Student: The target is profilin from Drosophila melanogaster: MSWQDYVDNQLLASQCVTKACIAGHDGNIWAQSSGFEVTKEELSKLISGFDQQDGLTSNGVTLAGQRYIYLSGTDRVVRAKLGRSGVHCMKTTQAVIVSIYEDPVQPQQAASVVEKLGDYLITCGY

The starting design is an 85-residue minibinder: SPNWSEGEKVYYKQILKEAVAIYSRLLEKAKKMEPEARRNRAEELIKALEDFVEALKDFDTGDPENKRLFKDLQDIKEELKELIQ

Where do they meet?

Tutor: The binder's first two helices cover target strands bearing Ile69, Tyr70, Leu71, Ser72 and Arg79. Target Asp54, Thr57 and Ser58 form one flank, and Gln106, Pro107 and Gln108 the other. All structures and outcomes here come from computation, not from experiment. Each round makes substitutions in the best design so far and is compared with it.

Student: What does A55Q do in helix 2?

Tutor: Ala55 only grazes target Ile69, Leu71 and Lys81. The variant is predicted to bind more tightly and is carried forward. Gln55 rests against target Ile69 and Lys81 and hydrogen-bonds to the Gly83 backbone, so its reach and polar tip probably both contribute.

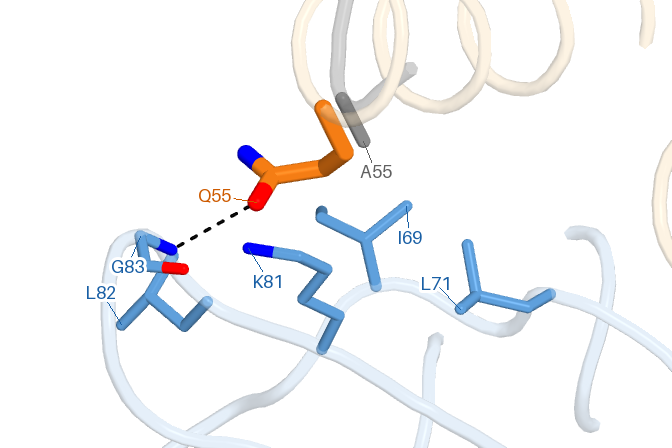
A55Q is shown with the old side chain gray, the new one orange, and target Ile69, Leu71, Lys81 and Gly83 blue. These views use one predicted model apiece and draw its polar contacts as dashes; the text follows the consensus of the predictions, so the two can differ.

Student: And Y11F with R41K?

Tutor: Tyr11, in helix 1, lies against target Arg79, Pro107 and Gln108. Arg41, in helix 2, forms a salt bridge with target Asp54 and a hydrogen bond with Ser58. Predicted binding is essentially unchanged, and neither substitution is kept. Phe11 preserves the ring's contacts, suggesting the hydroxyl is dispensable. Lys41 makes no lasting contact, though binder Glu44 engages target Ser58 and may compensate.

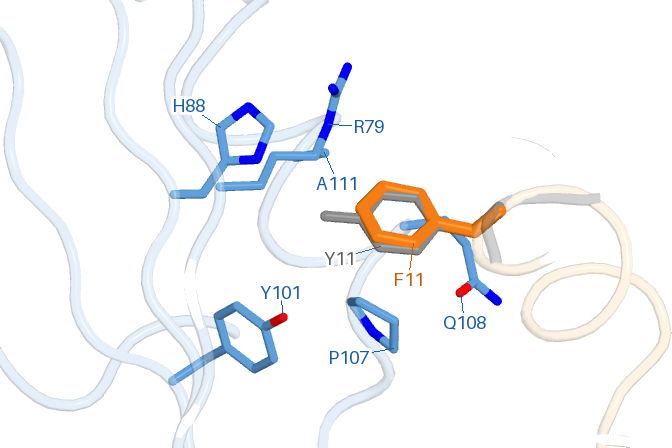
Y11F is shown near target Arg79, Pro107 and Gln108.

Student: What about A21E?

Tutor: Ala21, in helix 1, has no stable contact with profilin. The variant ranks about the same and is set aside. Glutamate finds no partner either, which probably explains the indifference.

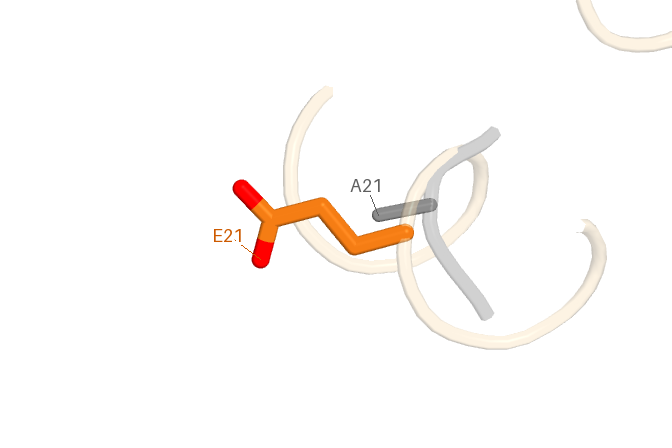
A21E is shown with no target residue close enough to draw.

Student: How do E8N and F52M fare?

Tutor: Glu8, in helix 1, touches target Gln106, while Phe52, in helix 2, covers target Leu71. The pair ranks slightly worse and is dropped. Asn8 hydrogen-bonds to target Gln106 and the Gln108 backbone. Met52 still meets target Leu71, but binder Ile15 no longer does, so poorer hydrophobic packing may outweigh the new bonds.

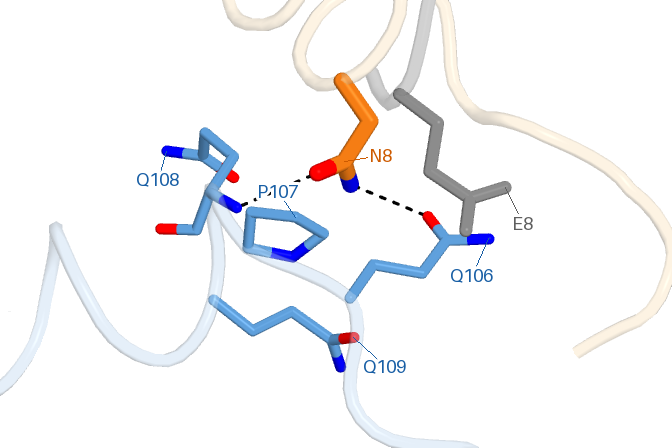
E8N is shown beside target Gln106, Pro107 and Gln108.

Student: What happens with R25T, R41H and A48Y?

Tutor: Arg25, in helix 1, hydrogen-bonds to target Gln53. In helix 2, Arg41 engages target Asp54 and Ser58, and Ala48 brushes target Thr57. Predicted binding is reduced, so the set is discarded. Tyr48 leans on target Thr57 and Ser58, but neither arginine's replacement holds a contact, and binder Glu18 loses target Ser72 and Arg79. The added packing probably cannot repay those polar losses.

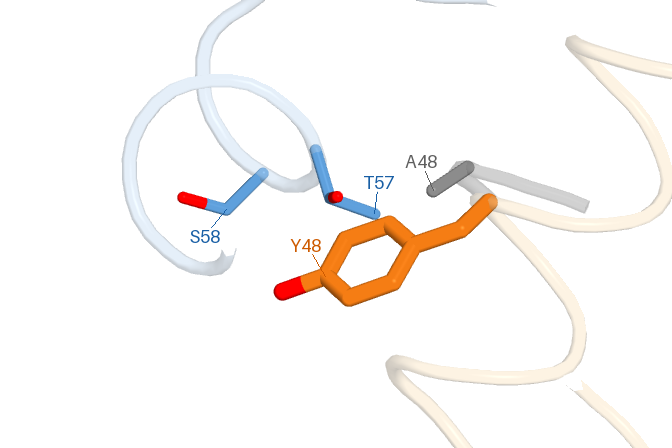
A48Y is shown beside target Thr57 and Ser58.

Student: And E6A, Y11F and I15V, all in helix 1?

Tutor: Glu6 has no steady partner on profilin, Tyr11 touches target Arg79, Pro107 and Gln108, and Ile15 touches target Leu71, Ser72 and Arg79. Together they are expected to help slightly, and all are kept. Ala6 stays uninvolved, Phe11 retains the ring's contacts, and Val15 touches only target Leu71. Binder Glu18 gains a hydrogen bond to the target's Gly73 backbone, but no single substitution clearly explains the gain.

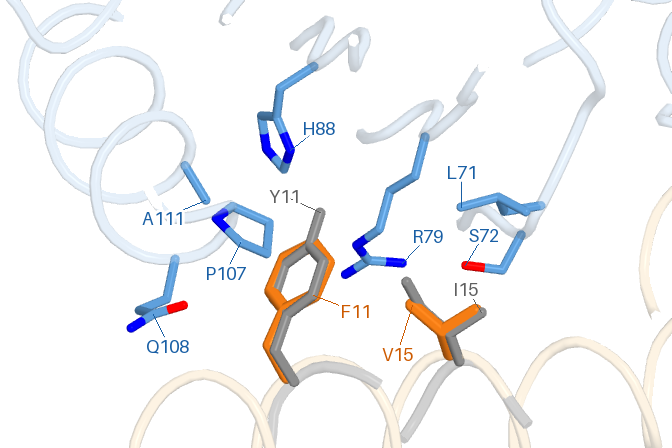
Y11F and I15V are shown with target Leu71, Ser72, Arg79, Pro107 and Gln108.

Student: What about G7Y with E18N in that helix?

Tutor: Gly7 scarcely reaches target Gln108. Glu18 forms a salt bridge with target Arg79 and hydrogen bonds with Ser72 and the Gly73 backbone. This variant is predicted to bind far more weakly and is dropped. Tyr7 meets target Pro107 and hydrogen-bonds to Gln108, while Asn18 merely grazes target Ser72. Losing the glutamate's reach and charge is a plausible cause, although the bulky tyrosine may also disturb its neighbors.

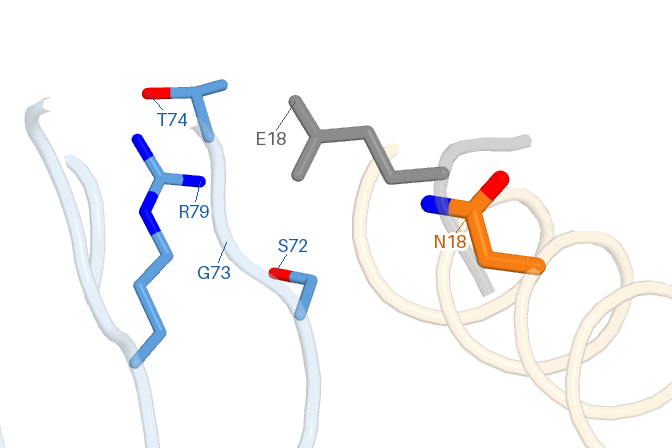
E18N is shown near target Ser72, Gly73 and Arg79.

Student: What does R41K do alone?

Tutor: Arg41 pairs with target Asp54 and hydrogen-bonds to Ser58. The substitution is computed to be roughly neutral, and arginine stays. Lys41 hardly reaches either partner, suggesting that those bonds contribute little overall.

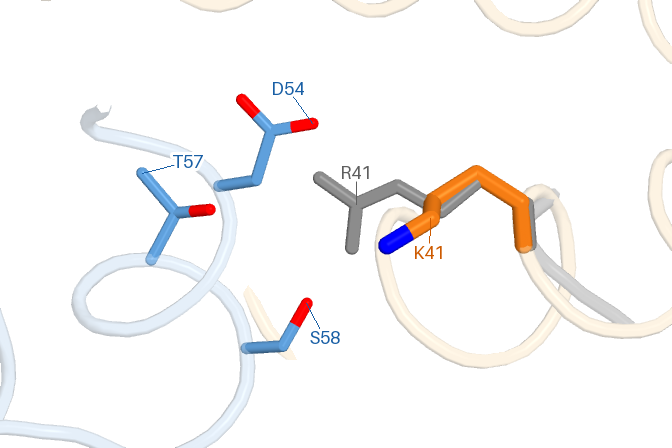
R41K is shown with target Asp54, Thr57 and Ser58.

Student: How about K13R and I22R in helix 1?

Tutor: Lys13 makes no lasting target contact, and Ile22 rests against target Gln53, Tyr70 and Ser72. Predicted binding is improved, making this the best design so far. Arg22 keeps the packing against target Tyr70 and hydrogen-bonds to Thr57 and the Leu71 backbone. Its long stem and hydrogen-bonding tip seem suited to this partly polar surface. Arg13 finds no target partner, so Arg22 is the likelier cause, though neither is tested alone.

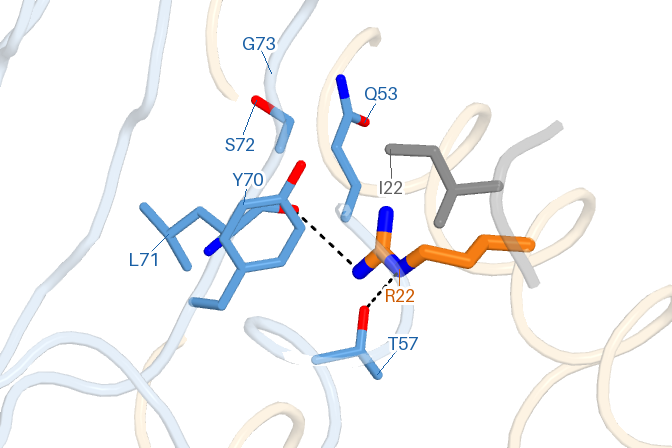
I22R is shown among target Gln53, Thr57, Tyr70, Leu71 and Ser72.

Student: What follows from V15T, L26Y and Q55E?

Tutor: Val15 touches target Leu71, and Leu26, farther along helix 1, touches target Asp54. Gln55 contacts target Ile69, Lys81, Leu82 and Gly83. The combination probably ranks worse and is not kept. Thr15 still meets target Leu71, Tyr26 hydrogen-bonds to target Gln53, Asp54 and Thr57, and Glu55 adds a salt bridge to target Lys81. However, binder Arg25 and Lys29 lose their salt bridges to target Asp54, which may offset those gains.

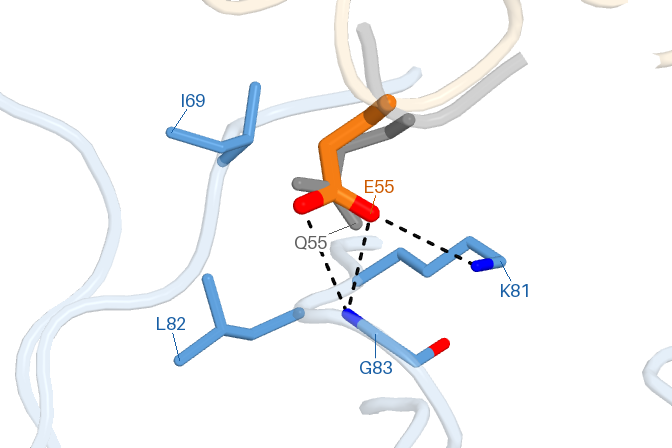
Q55E is shown with target Ile69, Lys81, Leu82 and Gly83.

Student: And V15I with G62D?

Tutor: Val15 sits against target Leu71, while Gly62, in a binder loop, has no stable target contact. Predicted binding is about the same, so neither is adopted. Ile15 also meets target Leu71, and Asp62 stays out of the interface. Either branched hydrophobic residue seems adequate at position 15.

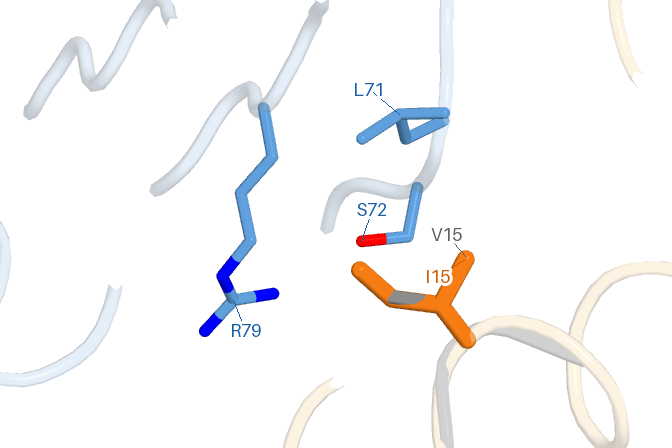
V15I is shown near target Leu71, Ser72 and Arg79.

Student: What do G7S, R22S and L45H do?

Tutor: Gly7 skims target Gln108, and Leu45, in helix 2, skims target Ser58. Arg22 engages target Thr57, Tyr70 and Leu71. The set is computed to be strongly unfavorable and is discarded. His45 hydrogen-bonds to target Ser58, but Ser7 holds no contact and Ser22 only brushes target Thr57. Serine is probably too short to replace arginine, though the other substitutions may share the blame.

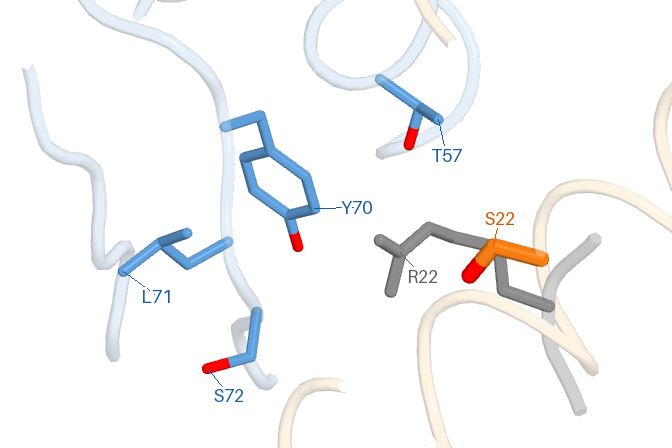
R22S is shown with target Thr57, Tyr70, Leu71 and Ser72.

Student: How do F11Y and L26K compare?

Tutor: Phe11 lies against target Arg79 and Pro107, and Leu26 against target Asp54. The variant ranks level with the best design so far and is set aside. Tyr11 adds contact with target Gln108, while Lys26 pairs with target Asp54 and hydrogen-bonds to Gln53 and Thr57. Binder Arg25 and Arg22 lose their respective bonds to target Asp54 and Thr57, so lysine may simply take over its neighbors' partners.

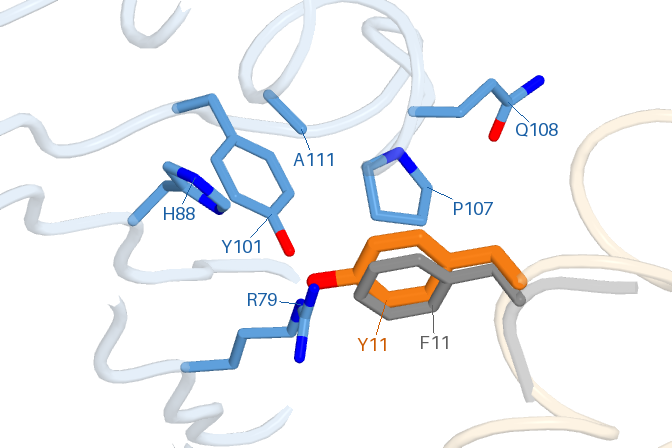
F11Y is shown beside target Arg79, Pro107 and Gln108.

Student: What about S5L and Y23Q?

Tutor: Ser5, in the loop before helix 1, hydrogen-bonds to target Gln106, and Tyr23, within that helix, rests on target Thr57. The pair is expected to hurt and is dropped. Leu5 touches target Gln106 without the hydrogen bond, and Gln23 hardly reaches target Thr57, which also loses its bond to binder Arg22. Losses on either flank could be responsible.

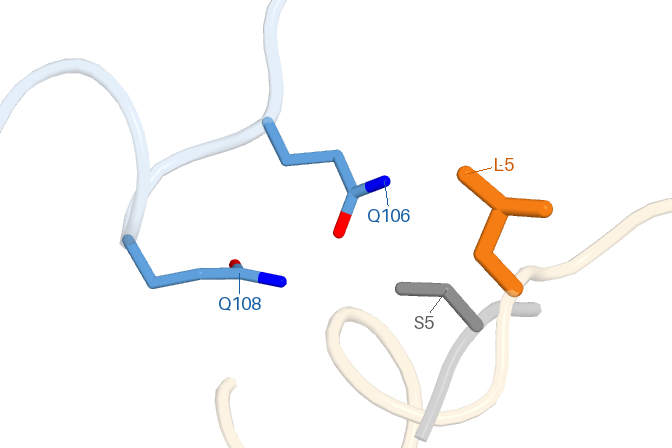
S5L is shown near target Gln106 and Gln108.

Student: And F11M, V15G and R25N?

Tutor: Phe11 touches target Arg79 and Pro107, Val15 covers target Leu71, and Arg25 pairs with target Asp54. The variant is predicted to bind more weakly and is not kept. Met11 retains the ring's partners, but Gly15 only grazes target Leu71 and Ser72, and Asn25 loses the salt bridge. Glycine removes packing and tends to destabilize helices, so it plausibly contributes.

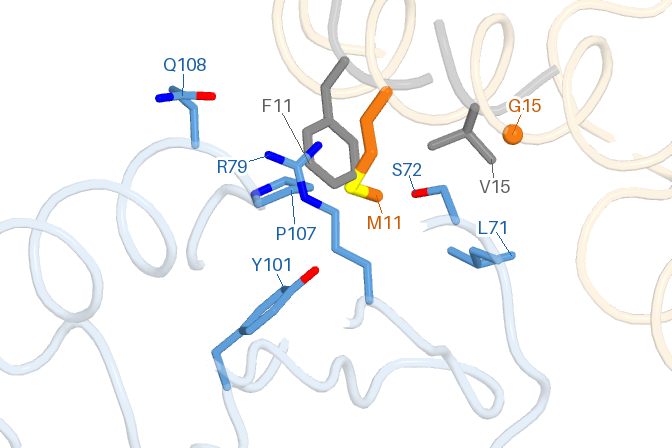
F11M and V15G are shown with target Leu71, Ser72, Arg79 and Pro107.

Student: What happens with V15Y and R22M?

Tutor: Val15 rests on target Leu71, while Arg22 lies against target Tyr70 and bonds to Thr57 and the Leu71 backbone. Predicted binding is greatly reduced, and both are discarded. Tyr15 spreads over target Leu71, Ser72 and Arg79, and binder Phe11 loses its contact with that arginine. Met22 touches target Thr57 and Tyr70 without hydrogen bonds. Crowding at 15, lost bonds at 22, or both could explain it.

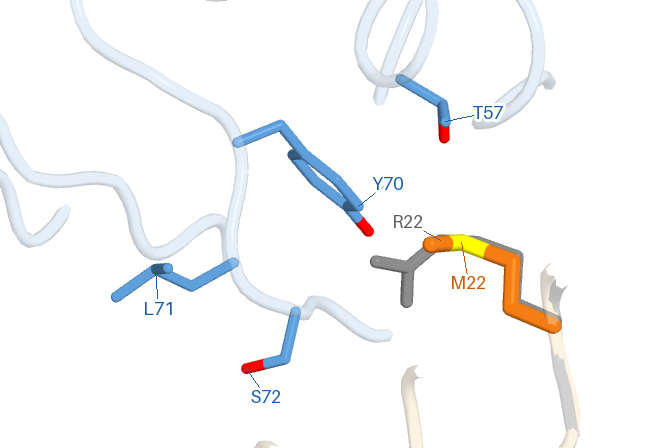
R22M is shown beside target Thr57, Tyr70, Leu71 and Ser72.

Student: How do L26H, A48T and Q55Y fare?

Tutor: Leu26 touches target Asp54, and Ala48 skims target Thr57 and Ser58. Gln55 sits against target Ile69, Lys81 and Leu82 and bonds to the Gly83 backbone. This set ranks far worse and is dropped. His26 hydrogen-bonds to target Thr57, and Thr48 to the target's Ser58 backbone. Tyr55 meets target Leu71 and Lys81 but lacks the Gly83 bond. Distant contacts with target Gln106 and Pro107 also disappear, suggesting that added bulk shifts the binder.

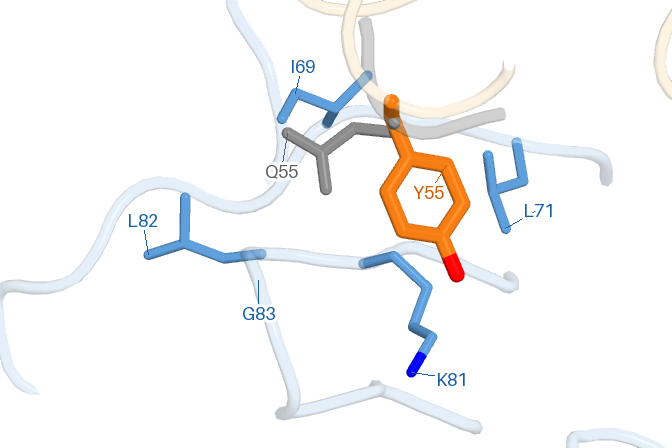
Q55Y is shown among target Ile69, Leu71, Lys81, Leu82 and Gly83.

Student: Which design is best overall?

Tutor: It carries E6A, Y11F, K13R, I15V, I22R and A55Q, ranks far better than the start, and has a confidently predicted interface. Its sequence is: SPNWSAGEKVFYRQVLKEAVARYSRLLEKAKKMEPEARRNRAEELIKALEDFVEQLKDFDTGDPENKRLFKDLQDIKEELKELIQ

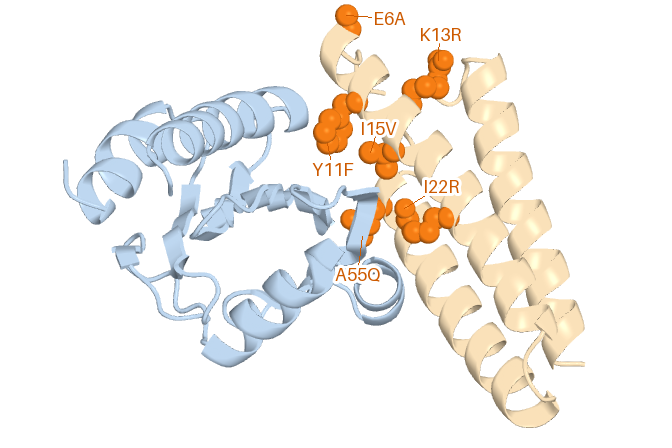
The final complex is shown with the target pale blue, the binder pale orange, and side chains that differ from the start as orange spheres.

Student: So what does this target want from a binder?

Tutor: The predictions favor long polar side chains that both pack and reach the target's backbone: Gln55 toward target Gly83, and Arg22 toward target Leu71 and the Thr57 side chain. Of these, only glutamine's benefit is isolated. They also favor hydrophobic cover for target Leu71, from valine or isoleucine at binder position 15 alongside Phe52 and Leu56, and phenylalanine or tyrosine at 11 against target Arg79 and Pro107.

On the flanks, the preferred design keeps binder Ser5 on target Gln106, binder Tyr23 on target Thr57, and positive charges near target Asp54. Binder Glu18 also seems worth keeping, although it is not among the final design's main contacts.

Judging from combined substitutions, the predictions disfavor glycine or tyrosine at binder position 15, asparagine at 18, serine or methionine at 22, and tyrosine at 55. They give little reward for new hydrogen bonds that come at the expense of existing ones.